User: The target is the Rho-binding antiterminator from a Chitinophagaceae bacterium.

Target sequence: METNQTEKYVPINCDFYDELEALATIGKRVNVIYQEGGSQVETAGVVRDLYAHDGIEYMKLDTGVIFRLDKLVQIDGKIPPNVC

Starting nanobody, numbered sequentially: QVQLVESGGGSVQAGGSLRLSCAASGKTSLTRVMGWFRQAPGKEREGVAALTVKYETTYYADSVKGRFTVSLDNAKNTVYLQMNSLKPEDTALYYCAAIVPLPGAYNPSDREHYWGQGTQVTVSA

Computed backbone of the complex, before any changes:
């Protein structure tokens, strides 16, 4: 079984990031689906931070959940634009 | 550099309305997100409303949804916060914020945040 881990981070679409930034600005409680270890995880929380570490961008929720922005599948029903 | 100046604060009775303005100047054409924060004495600052400049998509804190409306006048580089049905718990110093990409940024998170000095809103019972 191949793992679906990507070491290289590809920045997400800037227009979509603007929406994430707006949500983080107001501390919005959101429902997110993100990819982790080859499967999807659905969780909810208040957006506490958007940050970069070592060139990788993350979202942090008030629950302590942290995931890479390039692993985000859906937030409050919005799907990040994809490359095919 | 972006400079932000808030105005329109004041004192009103509960149930009243106020309209805050935030005039942006400087290198405003690159602004991606604008928003409003508030801070009451002894409390942490909290986000109130925000919008994306390109599509004018708006987001609100649950505590103000349905009562507050954020809007943008691109021609005047001004963001507004219409506050209706005000409550005493809305009493706070209200700040405007603008989020701008750093020059030459590769990652979307390479941004600066600019803040105004705030305008006081006081709502009496």
């Amino acid at each position: 079984m191949e793992t679906n881990q990507t070491e290289k981070y590809v920045p997400i679409n800037c227009d979509f990031y603007d929406e994430l930034e707006a949500l983080a600005t107001i501390g919005k409680r959101v429902n997110v689906i993100y990819q982790e270890g080859g499967s999807q995880v659905e969780t909810a929380g208040v957006v506490r931070d958007l940050y970069a570490h070592d060139g990788i961008e993350y979202m942090k929720l008030d629950t302590g959940v942290i995931f890479r922005l390039d692993k985000l599948v859906q937030i409050d029903g919005k799907i990040p634009p994809n490359v095919c | 550099q972006v400079q932000l100046v808030e105005s329109g604060g004041g004192s009103v009775q509960a149930g009243g309305s106020l309209r805050l303005s935030c005039a942006a100047s400087g290198k405003t054409s690159l602004t991606r997100v604008m928003g409003w924060f508030r801070q009451a004495p002894g409390k942490e600052r909290e986000g109130v409303a925000a919008l994306t400049v390109k599509y004018e998509t708006t987001y609100y804190a649950d505590s103000v949804k349905g009562r507050f409306t954020v809007s943008l006048d691109n021609a005047k580089n001004t963001v507004y916060l219409q506050m209706n049905s005000l409550k005493p718990e809305d009493t706070a110093l209200y700040y405007c914020a603008a989020i701008v990409p750093l020059p030459g940024a590769y990652n979307p998170s390479d941004r600066e945040h600019y803040w105004g000095q705030g305008t006081q809103v006081t709502v009496s019972a």

All structures and binding outcomes here are computed predictions, untested by experiment.

What do the nanobody swaps Y55R and P108H do?

Reply: Predicted affinity rises, making this candidate the baseline. In CDR2, R55 turns a simple contact with target D15 into a salt bridge. In CDR3, H108 stays against target C14 and Y17, reaches I12, and hydrogen bonds to E57, partly through a backbone NH that proline lacks. Either swap could explain the gain.

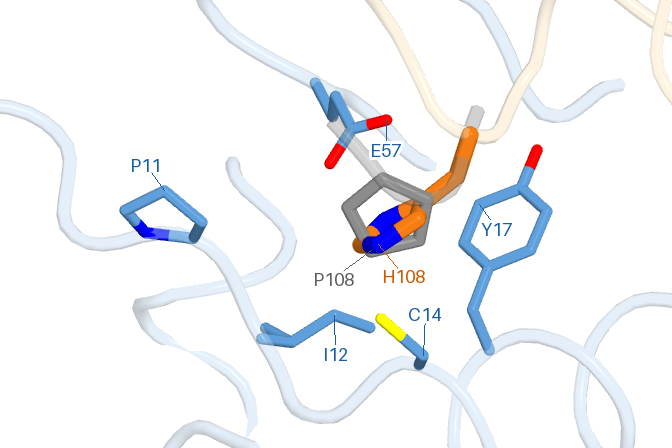
P108H is shown with target P11, I12, C14, Y17 and E57, with the old side chain gray, the new one orange and target residues blue. Only one of the repeated predictions is pictured each time, with dashes for its possible hydrogen bonds; the text follows the consensus of the predictions, so the two can differ.

User: What about K54R with N107L?

Reply: The pair is predicted to be beneficial and joins the baseline. R54 in CDR2 keeps lysine's salt bridge to target D15. L107 in CDR3 rests against target G55 and E57, whereas asparagine touched A52, and neighboring Y106 gains contact with target P11. The loop may sit better, though neither swap is tested alone.

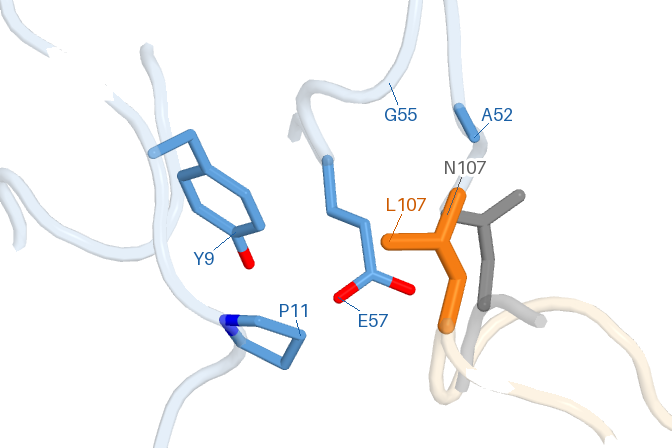
N107L is shown with target Y9, P11, A52, G55 and E57.

User: How do T52V and H108Q fare?

Reply: Together they are predicted to be neutral, so the baseline stands. V52 in CDR2 touches target D18 and E19, as threonine did. Q108 gives up target P11 but preserves histidine's hydrogen bonds to the I12 backbone and E57. Both look like workable substitutes, unless their effects cancel.

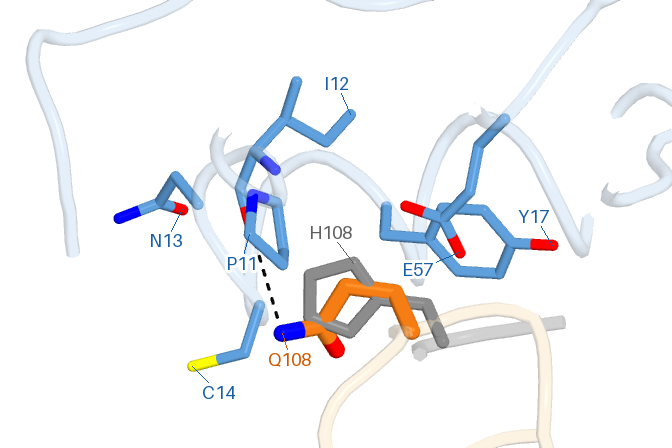
H108Q is shown with target P11, I12, N13, C14, Y17 and E57.

User: And R55P with I99L?

Reply: Predicted affinity falls, and neither is kept. P55 still touches target D15 but cannot form arginine's salt bridge, and it may also constrain the loop. L99 in CDR3 meets target E21 just as isoleucine did, so the lost charge is the more visible suspect.

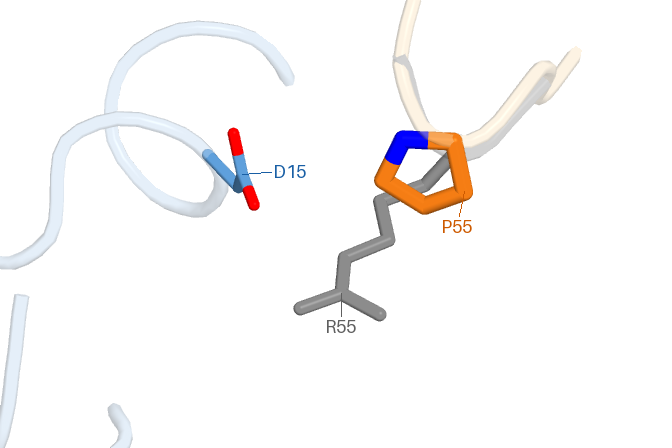
R55P is shown with target D15.

User: What happens with S109R and H113N?

Reply: These CDR3 swaps are predicted to destabilize the complex and are dropped. R109 reaches target A52 and the L50 backbone, but loses serine's side-chain hydrogen bond to E57. H113 only grazed target E21, and N113 makes no lasting contact. A small hydroxyl may suit position 109 better than a long, charged chain.

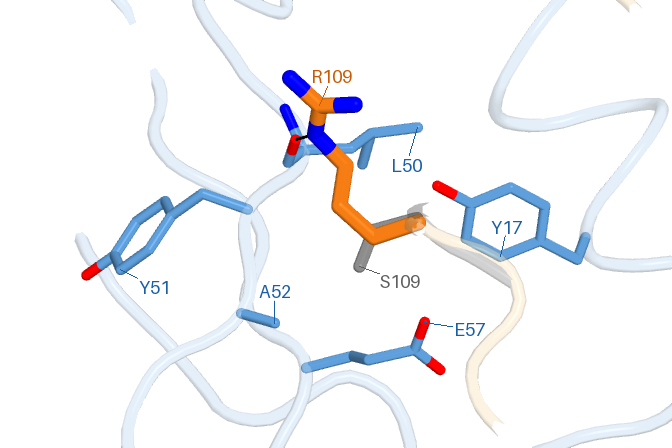
S109R is shown with target Y17, L50, Y51, A52 and E57.

User: What if R55Y is paired with Y59L?

Reply: Predicted affinity is lower, so the baseline holds. Y55 gives up the salt bridge to target D15. In CDR2, L59 keeps the nonpolar contacts with target A22 and L23 but loses tyrosine's hydrogen bonds to E19 and K78. Both swaps remove polar interactions, and either could be costly.

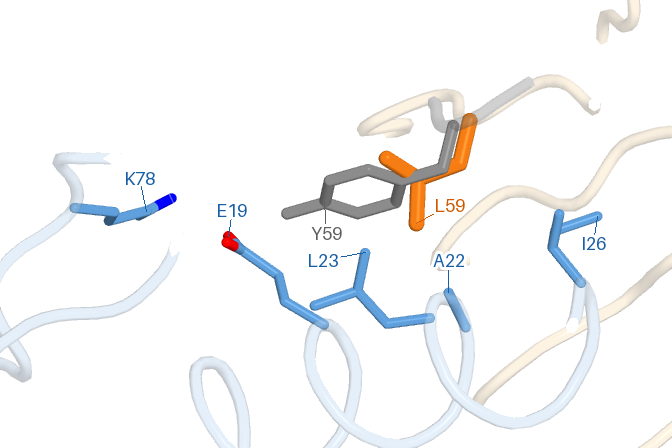
Y59L is shown with target E19, A22, L23, I26 and K78.

User: How about T52V with T57K?

Reply: Predicted affinity is higher, and this becomes the baseline. V52 retains contact with target D18 but leaves E19. In CDR2, K57 forms a salt bridge with target E19, which threonine merely touched, despite lying near the like-charged target K78. Since T52V also appeared in a neutral pair, lysine is the likelier contributor, though it is not isolated.

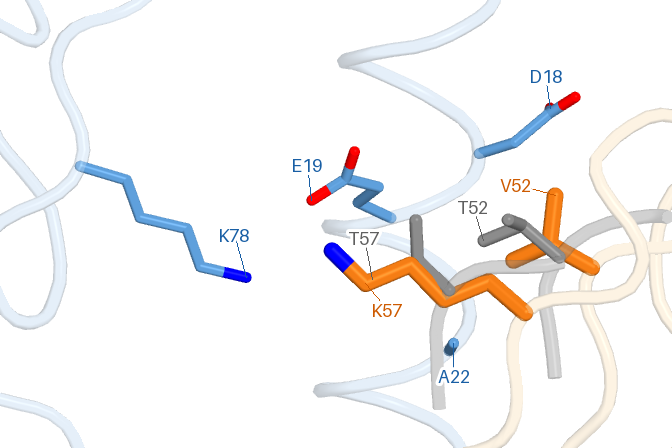
T52V and T57K are shown with target D18, E19, A22 and K78.

User: What comes of R32H and H108W?

Reply: The combination is predicted to be strongly deleterious and is discarded. In CDR1, H32 replaces the salt bridge to target D18 with a hydrogen bond. W108 keeps histidine's hydrogen bonds but loses target P11, while nanobody S109 loses its contacts with target Y17 and A52. Lost charge and a bulky ring may both contribute.

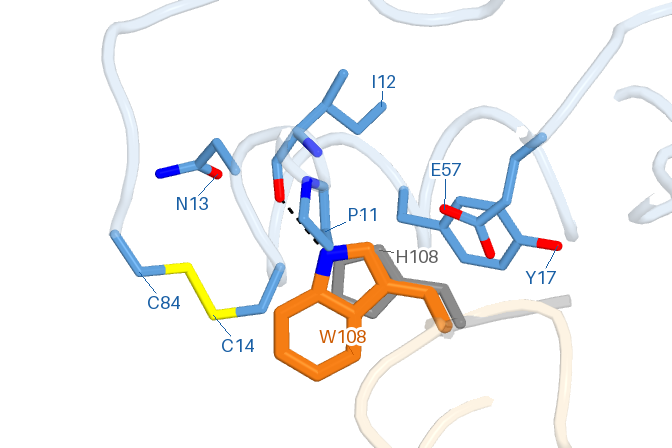
H108W is shown with target P11, I12, N13, C14, Y17, E57 and C84.

User: And Y106E with H108P?

Reply: Predicted affinity drops, leaving the baseline unchanged. E106 abandons tyrosine's contact with target P11 and brings negative charge toward an acidic surface. P108 still lies against target C14 and Y17, but the hydrogen bonds to I12 and E57 disappear. Either change could loosen CDR3.

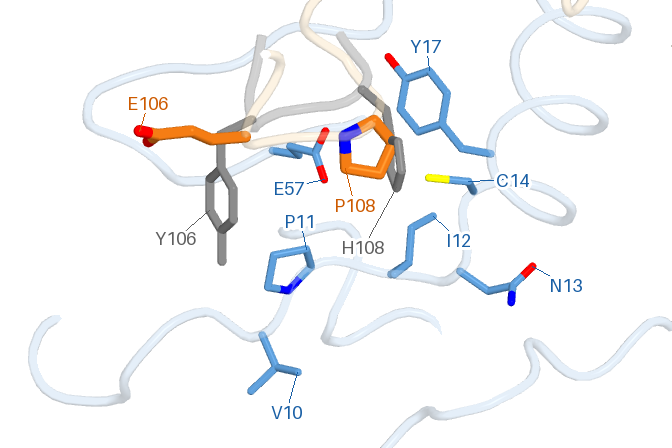
H108P and Y106E are shown with target V10, P11, I12, N13, C14, Y17 and E57.

User: What do G35T and I99V do?

Reply: They are predicted to be deleterious and are not retained. T35 in CDR1 makes fuller contact with target T25 than glycine did, while nanobody A50 loses that contact. V99 touches target E21, as isoleucine did. These contacts do not clearly explain the decline.

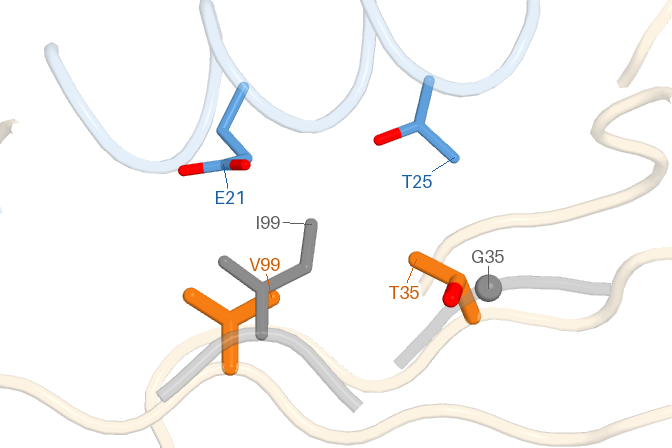
I99V and G35T are shown with target E21 and T25.

User: How does the candidate with K57T and H108P compare?

Reply: Its predicted affinity is lower, so both reversions are dropped. T57 offers target E19 a hydrogen bond in place of a salt bridge. P108 again forfeits the hydrogen bonds to target I12 and E57, and nanobody S109 again loses target Y51 and A52. That repetition suggests proline shifts the neighboring loop.

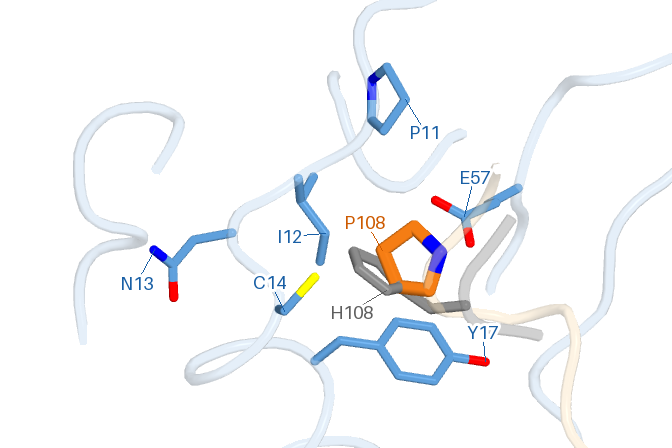
H108P is shown with target P11, I12, N13, C14, Y17 and E57.

User: What about V33K with H108V?

Reply: Predicted affinity falls sharply, and the baseline stays. K33 in CDR1 leaves target D18 but gains a salt bridge to E21 and a hydrogen bond to T25. V108 keeps the backbone bond to target E57 while losing P11 and I12. Lysine may fit poorly despite its new bonds, or histidine's loss may outweigh them.

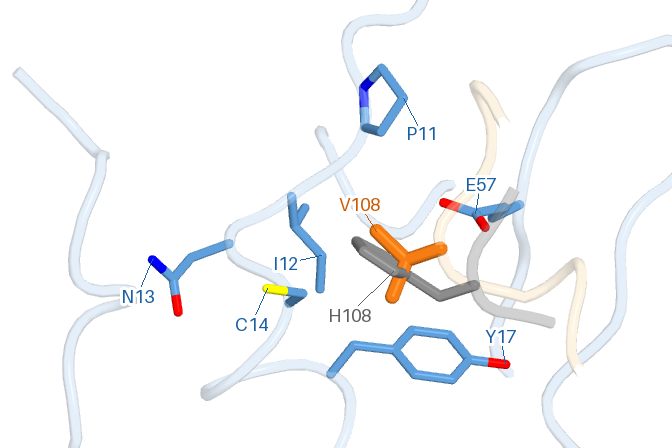
H108V is shown with target P11, I12, N13, C14, Y17 and E57.

User: And Y59L together with R111K?

Reply: This pair is predicted to destabilize the complex and is set aside. L59 adds contact with target I26 but loses the hydrogen bond to E19. In CDR3, K111 preserves the salt bridge to target E21 and bonds to Y17 instead of the L50 backbone. Both candidates carrying L59 decline, hinting that tyrosine's hydroxyl matters.

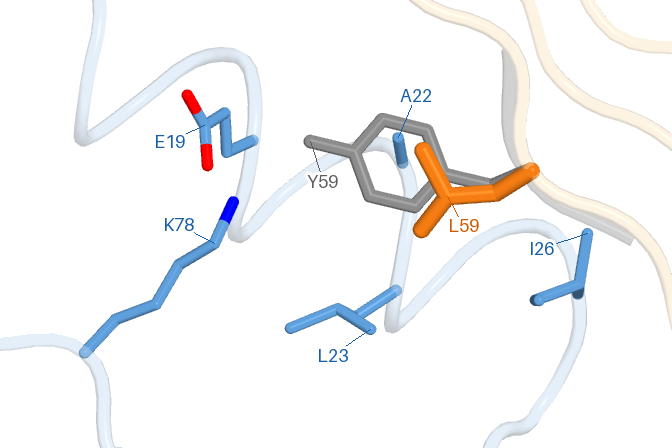
Y59L is shown with target E19, A22, L23, I26 and K78.

User: What is the effect of R32N and V33I?

Reply: Predicted affinity goes down, so neither carries forward. N32 scarcely reaches target D18, which arginine held in a salt bridge. I33 touches target D18 and E21 just as valine did. Losing arginine's length and charge is the more apparent explanation.

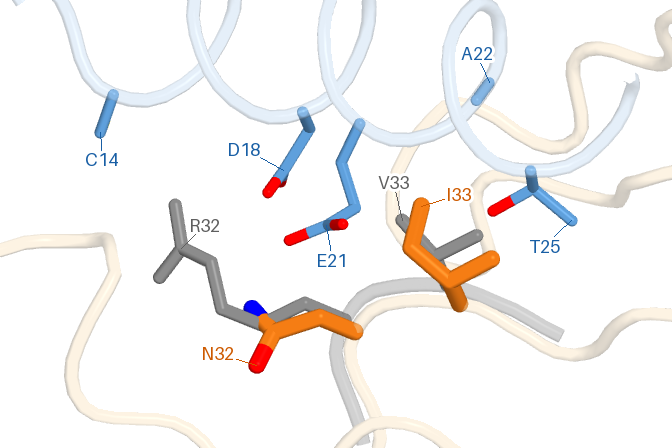
V33I and R32N are shown with target C14, D18, E21, A22 and T25.

User: How do V52T and L107F perform?

Reply: The candidate is predicted to be deleterious and does not replace the baseline. T52 regains contact with target E19, while nanobody K57 loses its salt bridge there. F107 adds target A52 to leucine's contacts with Y9, G55 and E57, but nanobody R111 loses its bond to the target L50 backbone. The added contacts may come at their neighbors' expense.

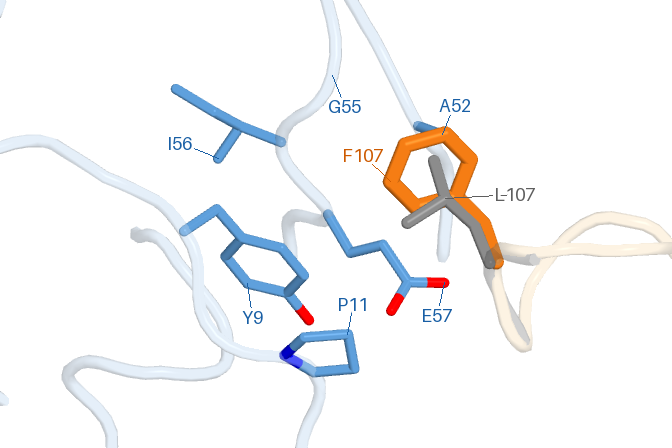
L107F is shown with target Y9, P11, A52, G55, I56 and E57.

User: What about R32H with R111I?

Reply: Predicted affinity is lower, and both arginines stay. H32 hydrogen bonds to target D18 without a salt bridge. I111 only brushes target E21, losing both that salt bridge and the bond to the L50 backbone. Removing positive charge opposite this acidic helix plausibly explains the decline.

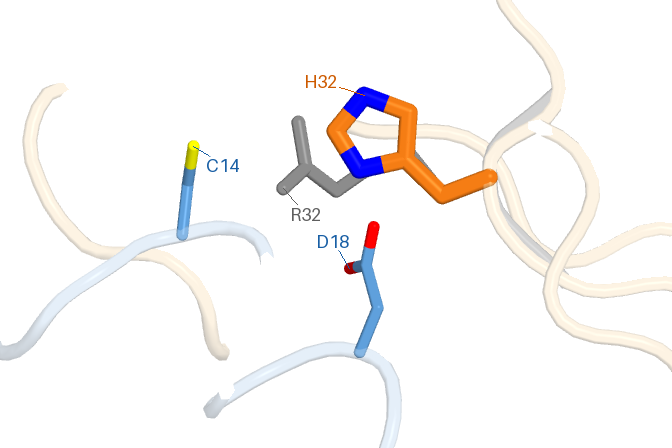
R32H is shown with target C14 and D18.

User: And R32V with L107F?

Reply: These swaps are predicted to destabilize the complex severely and are discarded. V32 touches target D18 but cannot pair with its charge. F107 again adds target A52, while nanobody R111 again loses target L50. The fall is larger than when L107F accompanied V52T, suggesting that R32 is important.

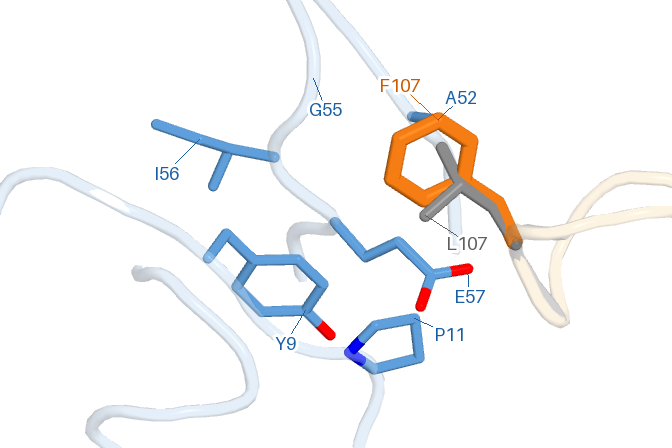
L107F is shown with target Y9, P11, A52, G55, I56 and E57.

User: What do I99H and L107G do?

Reply: Predicted affinity declines, so the baseline is kept. H99 adds a hydrogen bond to target E21, which isoleucine only touched. G107 loses leucine's contacts with target Y9 and G55 and only skims P11 and E57. Lost packing and a more flexible loop may outweigh the new bond.

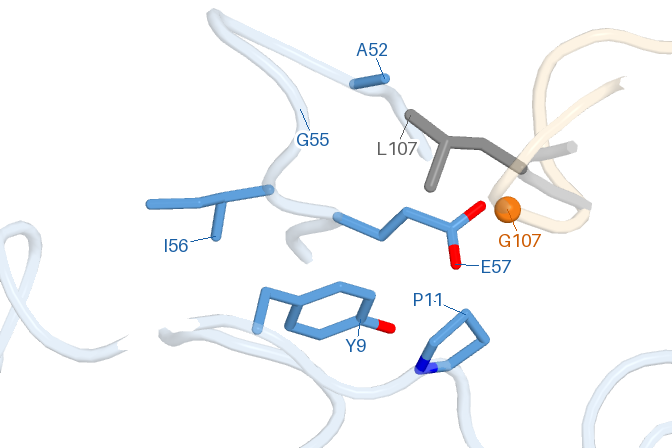
L107G is shown with target Y9, P11, A52, G55, I56 and E57.

User: Which design is best overall?

Reply: It is the baseline carrying T52V, K54R, Y55R, T57K, N107L and P108H. Its predicted affinity is far higher than the starting nanobody's, and its interface is modelled with confidence.

Final sequence: QVQLVESGGGSVQAGGSLRLSCAASGKTSLTRVMGWFRQAPGKEREGVAALVVRREKTYYADSVKGRFTVSLDNAKNTVYLQMNSLKPEDTALYYCAAIVPLPGAYLHSDREHYWGQGTQVTVSA

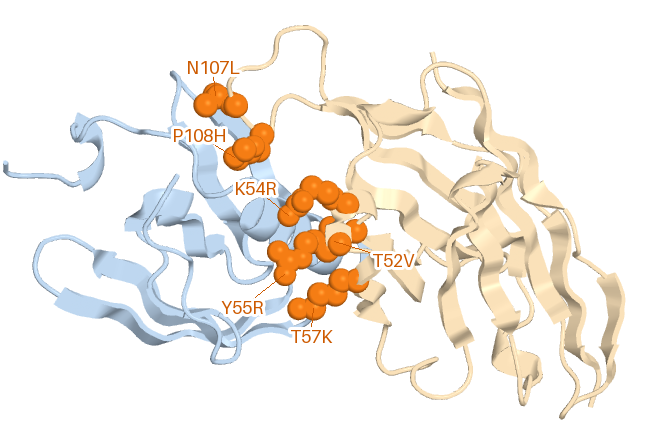
The final complex is shown with the target pale blue, the nanobody pale orange and side chains that differ from the start as orange spheres.

User: What does this target want from a binder?

Reply: The predictions favor positive side chains along its acidic helix: nanobody R54 and R55 at target D15, R32 at D18, K57 at E19, and R111 at E21. Beside these, nanobody V33, V52 and I99 supply nonpolar contacts, F37 and A50 cover target T25, and Y59 combines packing against target A22 and L23 with a hydrogen bond to E19.

In CDR3, they favor aromatic Y106 against target P11, a medium-sized hydrophobe at 107, and a small hydroxyl at 109 for target E57. Position 108 seems to suit histidine, or perhaps glutamine, bonding to target I12 and E57.

They disfavor removing those positive charges or the hydroxyl of Y59, and placing proline, valine or tryptophan at 108, or glycine or phenylalanine at 107. Extra charge is no general remedy, as candidates with K33 or R109 have lower predicted affinity. Because the swaps come in pairs, each single-position preference remains an inference.